Target, a PIN domain protein from Leptospira: MKLLVSSDCFRDLMLGNSASRRSVSNAIESLTKKNHIFVLALPSLDTVLAKEPDPLTREIIWNQSKNLFLDFLTIRKEEISLAIRLSASKNLDWKEWLEIATASLADLDGILCTDPKWKEQNLVKILLAQEIDLDGVA

Starting nanobody binder (numbered sequentially, not by an antibody scheme): EVQLVESGGGLVQPGGSLTLSCAASGFTIRTFTMAWYRQAPGKKRELVAYISFLGFKNYMKSVKGRFTISRDNAKNSVYLQMNSLRAEDTAVYYCAAYHPEFNNRYWGQGTLVTVSS

Computed backbone of the complex, before any changes:
């Protein structure tokens, strides 16, 4: 599968506490062993780098990101337009709808995330990091 | 109590090899980026190599190809294999641990490596 890593999942991986980092990194390791690949929305990378003032930590985050992700997706007017239409449904916030729109328009197989609220839509397949069992994933 | 304990330092001839070990206690290294620093007498401490919690490595230019950093999360340990040692590699070597949640790095007490004839 080609999977978008959600902004919050990426933040938990790079800046989270030990429990959050362990949960997300275990899921990524399991998916990588099954030859799944990851992409990231470019604003997610920028948000994490902007929060980290230490240059060595920024370099480590970038080194991990350029090796982990096949591509960094831009947000174009098409993603914005679709997200606006989707956001008429109030069950998710703007941020989730924008990432759902991004994944849909990039023809991705799903979104890797940590919050079960992402399953409150059916446009894009949701994988929860804490529930990854690659042997059972179709 | 957080602790990093280095071992494996000693006296070695030029061209020789050593393996440094760093054992962590009081925390698990699984989610930490681990690094080796060194400090020669009268010089500033310098980064030698790091290995991220995802396993991605980086090396300072002068040691690339000669040194190999590795980690064993099950043993809560990190290693530095040093090959083709030179006199300029003589220093106290320090293990360090990074986690972005914490402002400070954890440091070991160091292990001395001396490369001389």
């Amino acid at each position: 599968m080609k999977l978008l890593v959600s902004s919050d999942c990426f933040r938990d991986l790079m800046l989270g506490n030990s429990a959050s980092r362990r949960s997300v990194s275990n899921a990524i390791e399991s998916l990588t062993k099954k030859n799944h690949i990851f992409v990231l929305a470019l604003p997610s990378l920028d948000t994490v780098l902007a929060k980290e003032p230490d240059p060595l930590t920024r370099e480590i985050i970038w080194n991990q990101s350029k090796n982990l992700f096949l591509d960094f997706l831009t947000i174009r007017k098409e993603e914005i337009s679709l997200a606006i239409r989707l956001s008429a449904s109030k069950n998710l916030d703007w941020k989730e709808w924008l990432e759902i729109a991004t994944a849909s328009l990039a023809d991705l197989d799903g979104i890797l995330c940590t919050d079960p609220k992402w399953k409150e839509q059916n446009l894009v397949k949701i994988l929860l990091a804490q529930e990854i069992d690659l042997d059972g994933v179709a | 109590e957080v602790q990093l304990v280095e071992s494996g330092g000693g006296l070695v001839q030029p061209g020789g090899s050593l393996t440094l070990s760093c054992a962590a206690s009081g925390f698990t290294i699984r989610t930490f980026t681990m690094a080796w620093y060194r400090q020669a007498p009268g010089k500033k401490r310098e980064l030698v190599a790091y290995i991220s919690f995802l396993g991605f490595k980086n090396y300072m230019k002068s040691v690339k190809g000669r040194f190999t950093i590795s980690r064993d999360n099950a043993k809560n340990s990190v290693y530095l294999q040093m090959n083709s040692l030179r006199a300029e590699d003589t220093a106290v070597y320090y293990c360090a641990a990074y986690h972005p949640e914490f402002n400070n790095r954890y440091w070991g007490q160091g292990t001395l490596v001396t490369v001389s004839s």

All structures and outcomes here were predicted computationally, and none was tested by experiment.

## Trial 1: positions 33 and 50

The binder's Thr33, which grazed target Ile60, and Tyr50, which packed against it, were both mutated to Phe. The pair was computed to be strongly unfavorable, so the starting design remained the incumbent. No reliable pose emerged; crowding at 33 or loss of the Tyr50 hydroxyl could have been responsible.

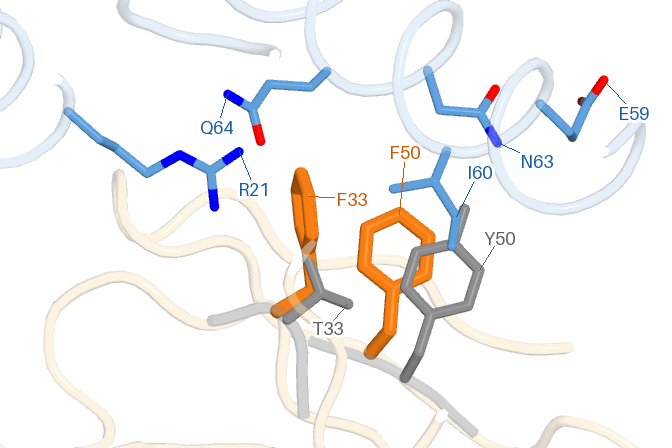
Thr33 to Phe and Tyr50 to Phe near target Glu59, Ile60 and Asn63, with old side chains gray, new ones orange and target residues blue. These views use one predicted model apiece and draw its polar contacts as dashes; only those that persist from model to model count as bonds in the text.

## Trial 2: positions 31 and 50

Thr31 to Glu accompanied Tyr50 to Phe. Thr31 had hydrogen-bonded to target Ser18 and lain against Arg21 and Arg22. These mutations were expected to hurt badly. The binder could not be placed with confidence, even though an acid beside two arginines might seem complementary.

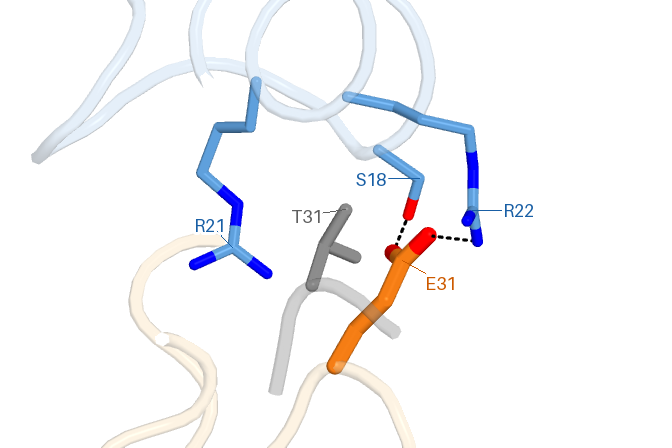
Thr31 to Glu beside target Ser18, Arg21 and Arg22.

## Trial 3: positions 33 and 50

Thr33 to Met and Tyr50 to Phe altered the same two neighbors of target Ile60. The computed result was again highly unfavorable, with no dependable pose. Suspicion fell on the missing Tyr50 hydroxyl, common to all three trials, although that mutation was never tested alone.

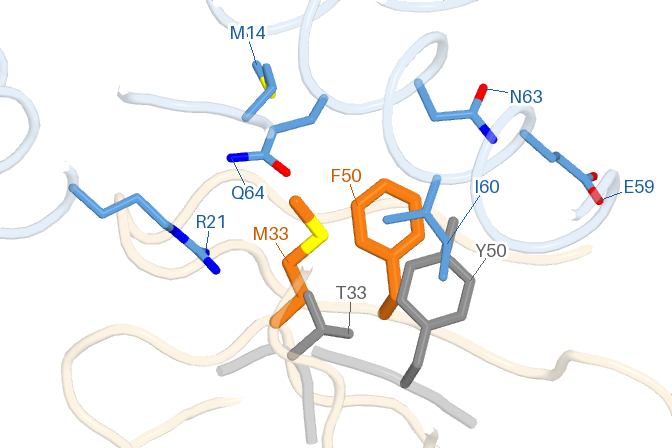
Thr33 to Met and Tyr50 to Phe near target Met14, Ile60 and Asn63.

## Trial 4: positions 32 and 57

Phe32 to Asp replaced a residue without steady target contact, and Lys57 to Thr one that only brushed target Asn63. Together they were expected to help, and the variant became the incumbent. Thr57 made a backbone hydrogen bond to target Asn63, Asp32 lightly touched target Arg21, and binder Glu101 gained packing against target Ser18. Threonine may have steadied its strand, while aspartate may have suited the nearby positive charge.

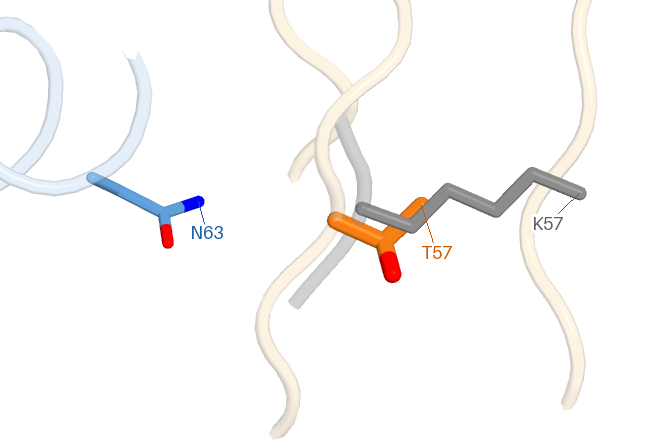
Lys57 to Thr beside target Asn63.

## Trial 5: positions 98 and 99

In CDR3, Tyr98 to Ile was paired with His99 to Gly. Tyr98 had no persistent target contact, and His99 by then only skimmed target Ser18. The change was computed to be favorable and was carried forward. Ile98 packed against target Ile60, Gly99 made no lasting contact, and binder Glu101 lost its packing on target Asn17. A better hydrophobic fit or a freer loop could have explained the gain.

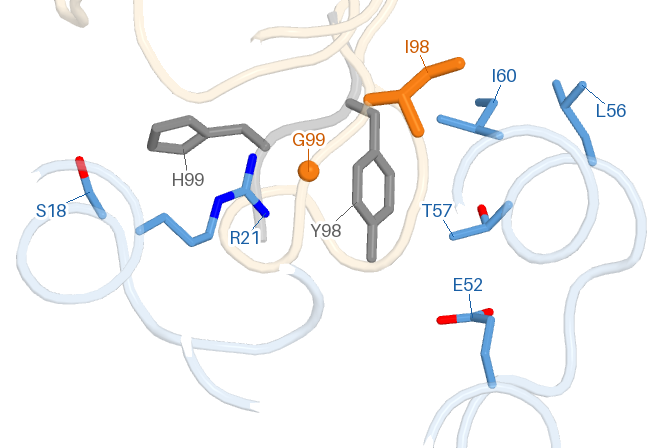
Tyr98 to Ile and His99 to Gly near target Ser18, Arg21 and Ile60.

## Trial 6: positions 31 and 56

Thr31 to Gln came with Phe56 to Gln. The threonine had engaged target Ser18, Arg21 and Arg22, and the ring had rested on target Gln64 and Asn67. This combination was expected to hurt severely. Its pose was uncertain, perhaps because flexible glutamines replaced a compact side chain and a flat packing surface.

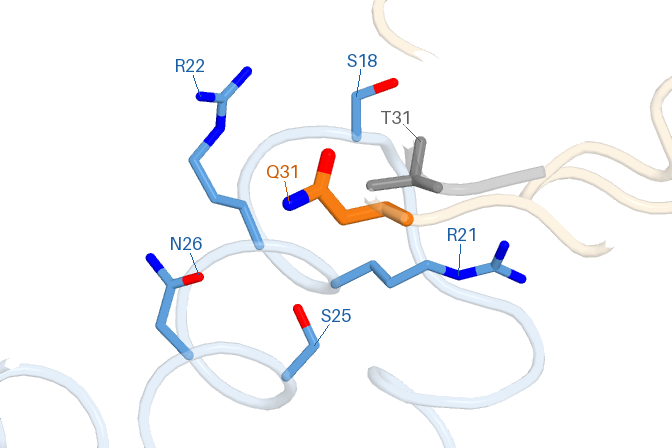
Thr31 to Gln near target Ser18, Arg21 and Arg22.

## Trial 7: positions 30, 31 and 53

The mutations were Arg30 to Gln, Thr31 to Asn and Phe53 to Tyr. Arg30 had hydrogen-bonded to target Asn26 and Thr31 to target Ser18, while Phe53 had nestled among target Leu13, Arg21, Ser25 and Gln64. Computed to be favorable, all three entered the incumbent.

Tyr53 hydrogen-bonded to the target's Leu13 backbone and Gln64, still packing against Arg21 and Gln64. Asn31 bonded to the backbone of target Ser18 and kept the backbone hydrogen bond to Arg21, and Gln30 leaned on target Arg22. Elsewhere, binder Pro100 gained contact with target Asn17, while binder Asp32 lost a salt bridge to target Arg21. The tyrosine hydroxyl plausibly satisfied polar groups around the ring, but its contribution was not isolated.

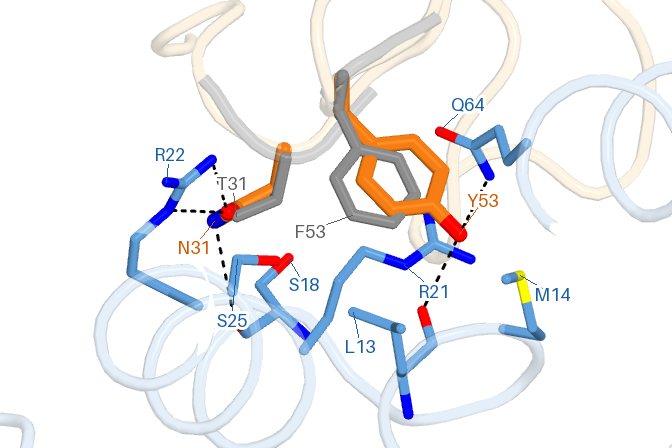
Phe53 to Tyr and Thr31 to Asn among target Leu13, Ser18, Arg21 and Gln64.

## Trial 8: positions 30 and 54

Gln30 to Tyr and Leu54 to Trp enlarged two residues, the first touching target Arg22 and the second target Leu13 and Gln64. The computed effect was very unfavorable. No convincing complex formed, possibly because tryptophan overfilled the space that leucine had occupied.

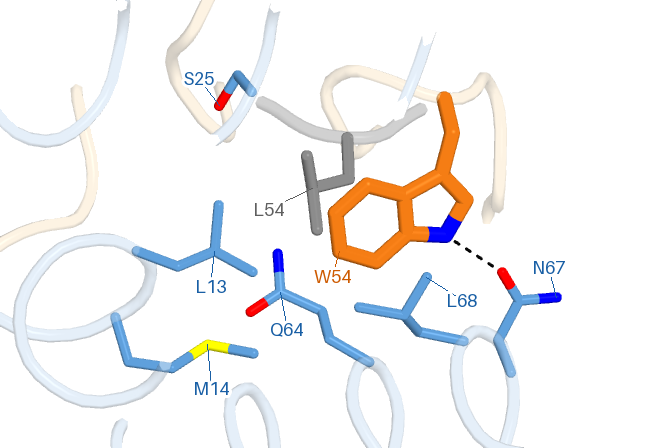
Leu54 to Trp near target Leu13, Gln64 and Leu68.

## Trial 9: positions 52, 100 and 105

This trial combined Ser52 to Asp, Pro100 to Tyr and Arg105 to Gly. Ser52 had hydrogen-bonded to target Gln64, Pro100 had packed against target Asn17, Ser18 and Arg21, and Arg105 had formed a salt bridge with target Asp54. The set was expected to hurt greatly. Each mutation threatened a different interaction, and without a trustworthy pose their effects could not be separated.

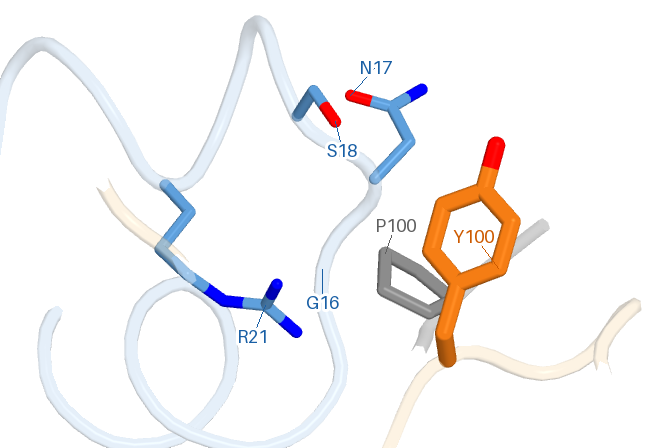
Pro100 to Tyr beside target Gly16, Asn17, Ser18 and Arg21.

## Trial 10: positions 31, 57 and 101

Asn31 to Glu, Thr57 to His and Glu101 to Thr were made together. Asn31 and Glu101 had both hydrogen-bonded to target Ser18, and Thr57 to target Asn63. The variant was computed to be unfavorable, though less so than the earlier setbacks. Glu31 packed against target Ser18, Arg21 and Arg22, His57 kept the backbone bond to target Asn63, and Thr101 had no stable contact. Losing both hydrogen bonds to Ser18 was the likely cost.

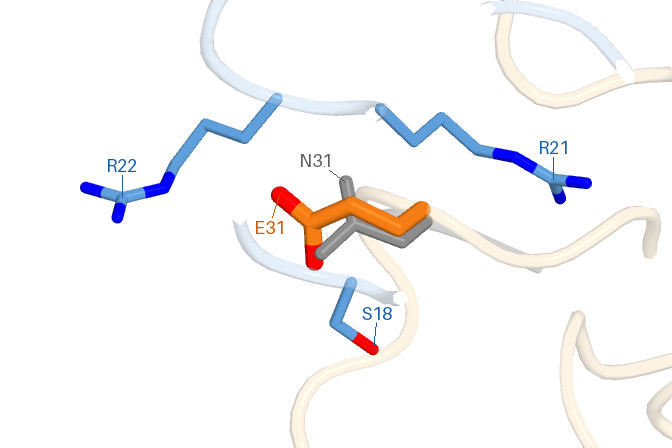
Asn31 to Glu beside target Ser18, Arg21 and Arg22.

## Trial 11: positions 33, 54 and 56

Thr33 to Val, Leu54 to Asp and Phe56 to Tyr changed residues that had packed, respectively, against the target's Ile60, its Leu13 and Gln64, and its Gln64 and Asn67. They were expected to hurt substantially. The pose was unresolved, but a charge beside hydrophobic Leu13 seemed a likelier cause than the two conservative mutations.

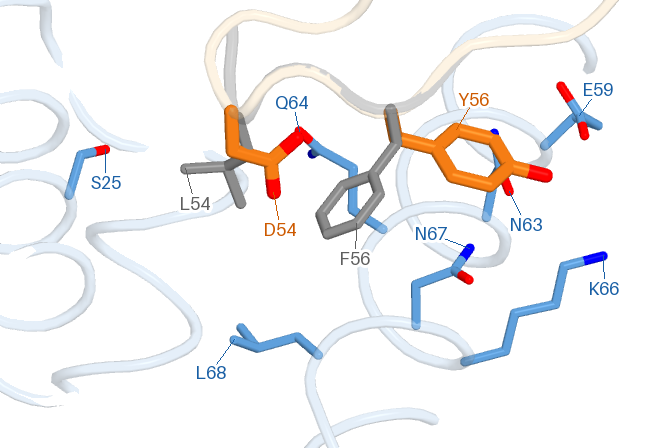
Leu54 to Asp and Phe56 to Tyr, laid onto the incumbent's pose, near target Gln64, Asn67 and Leu68.

## Trial 12: positions 53 and 101

Tyr53 to Phe removed the hydroxyl from a residue hydrogen-bonded to target Leu13 and Gln64, and Glu101 to Arg replaced a partner of target Ser18. The outcome was computed to be sharply unfavorable. Phe53 still packed but made neither hydrogen bond, and Arg101 scarcely reached Ser18. Binder Pro100 also lost its packing on target Asn17 and Arg21. New contacts elsewhere with target Arg22, Leu56 and Ile60 apparently could not offset these losses.

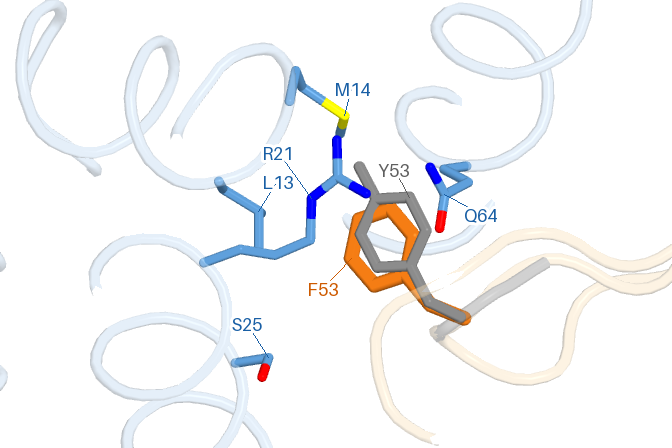
Tyr53 to Phe among target Leu13, Arg21 and Gln64.

## Trial 13: positions 31 and 53

Asn31 to Glu was joined by Tyr53 to Gln. The asparagine had bonded to target Ser18 and Arg21, and the tyrosine had bridged target Leu13, Arg21 and Gln64. Expected to hurt considerably, the pair gave no reliable pose. Since Glu31 had allowed one in trial 10, loss of the aromatic ring was the stronger suspect.

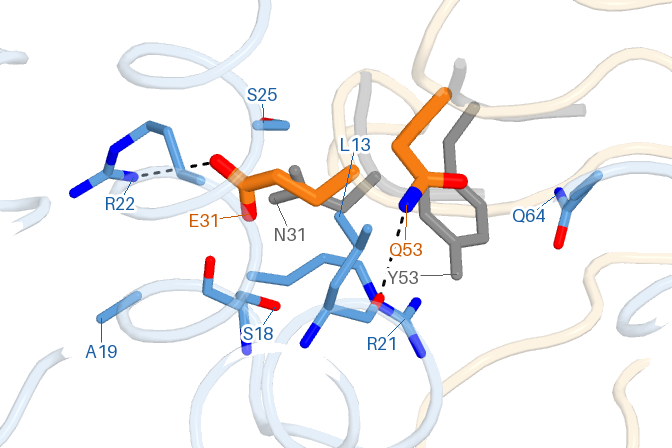
Asn31 to Glu and Tyr53 to Gln near target Leu13, Ser18, Arg21 and Gln64.

## Trial 14: positions 31 and 50

Asn31 to Glu, beside target Ser18, was next paired with Tyr50 to Gln. In the incumbent, Tyr50 lay against target Leu56, Glu59 and Ile60 and hydrogen-bonded to Glu59 and Asn63. The mutations were computed to be deeply unfavorable, and the binder's placement was doubtful. Glutamine can form hydrogen bonds, but probably lacked the ring's reach and surface.

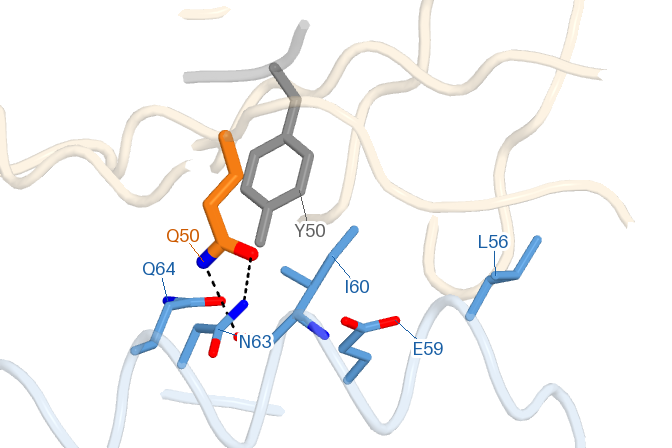
Tyr50 to Gln near target Leu56, Glu59, Ile60 and Asn63.

## Trial 15: positions 56 and 57

Phe56 to Gly removed the ring covering target Gln64 and Asn67, and Thr57 to Lys restored the starting residue beside target Asn63. This was expected to hurt a great deal, and no credible pose resulted. Lys57 had been compatible with the starting pose, which pointed toward lost packing or excess flexibility at 56.

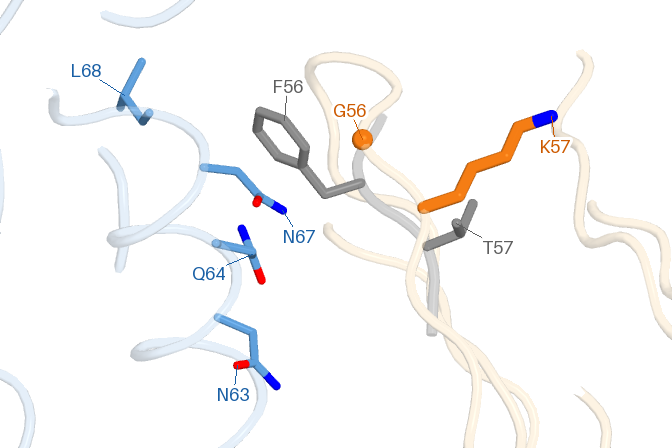
Phe56 to Gly and Thr57 to Lys beside target Asn63, Gln64 and Asn67.

## Trial 16: positions 33, 54 and 58

The mutations were Thr33 to Glu, Leu54 to Asp and Asn58 to Phe. Thr33 had touched target Ile60, Leu54 had met target Leu13 and Gln64, and Asn58 had hydrogen-bonded to target Glu59. The computed outcome was heavily unfavorable. With the pose unsettled, acids facing hydrophobic residues and a lost hydrogen bond were both plausible causes.

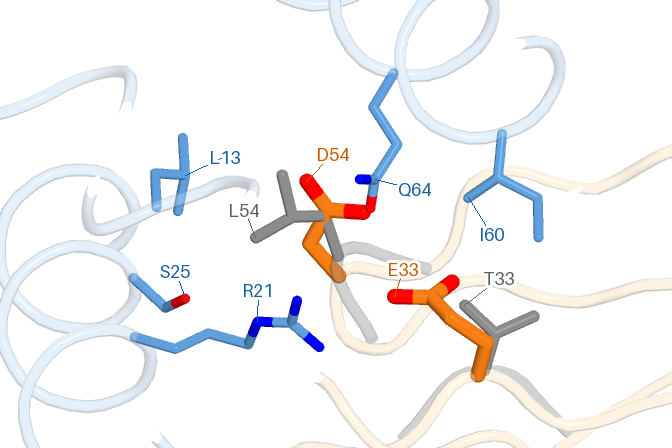
Thr33 to Glu and Leu54 to Asp, laid onto the incumbent's pose, near target Leu13, Ile60 and Gln64.

## Trial 17: positions 50 and 58

Tyr50 to Ile and Asn58 to Tyr replaced both hydrogen-bond partners of target Glu59. They were expected to hurt markedly. No dependable contacts could be read, but isoleucine could not have supplied the hydroxyl's bonds, and tyrosine may have been too long at 58.

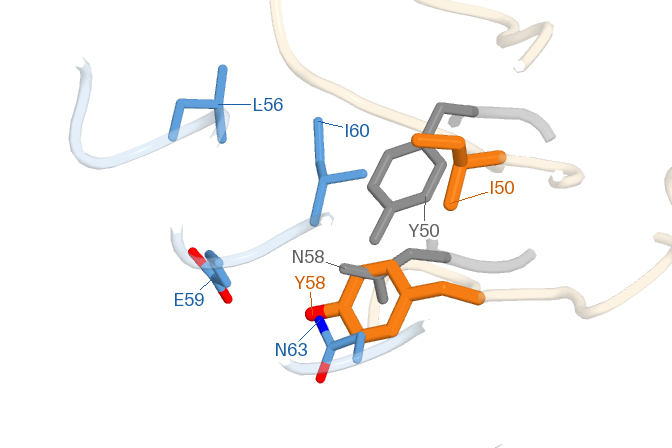
Tyr50 to Ile and Asn58 to Tyr near target Leu56, Glu59, Ile60 and Asn63.

## What the predictions favored

The best design was the incumbent from trial 7: EVQLVESGGGLVQPGGSLTLSCAASGFTIQNDTMAWYRQAPGKKRELVAYISYLGFTNYMKSVKGRFTISRDNAKNSVYLQMNSLRAEDTAVYYCAAIGPEFNNRYWGQGTLVTVSS

It carried Arg30 to Gln, Thr31 to Asn, Phe32 to Asp, Phe53 to Tyr, Lys57 to Thr, Tyr98 to Ile and His99 to Gly. It was computed to be far more favorable than the start, with a confidently predicted interface.

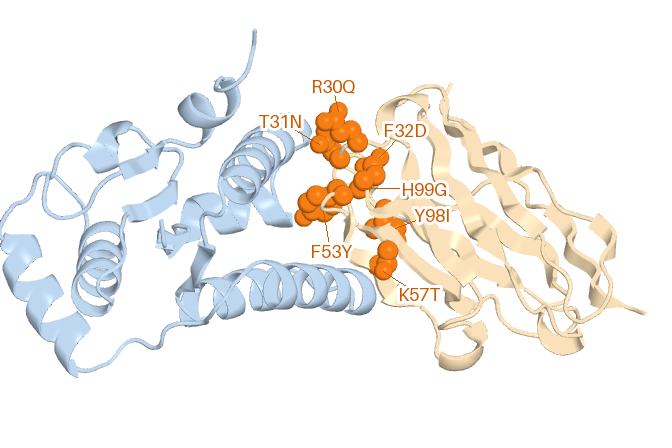
The whole final complex, with the target pale blue, the binder pale orange and side chains that differ from the start as orange spheres.

The predictions favored an interface carried by CDR2, with rings that both packed and hydrogen-bonded: Tyr50 against target Glu59, Ile60 and Asn63, and Tyr53 between target Leu13, Arg21 and Gln64. Around target Gln64, they favored small polar Ser52, medium hydrophobic Leu54 and aromatic Phe56. Thr57 and Asn58 added hydrogen bonds along the same target helix.

Outside CDR2, the preferred binder offered target Ser18 two hydrogen-bond partners, Asn31 and Glu101. It kept compact Thr33 against target Ile60, Pro100 against target Asn17 and Arg21, and positive Arg105 opposite target Asp54.

The changes to avoid were losing the tyrosine at 50 or 53, removing the ring at 56, placing an acid or a much larger residue at 54, adding bulk at 33 or 58, and lengthening 31 to Glu or Gln. Every trial combined mutations, so these preferences remained inferences about individual positions.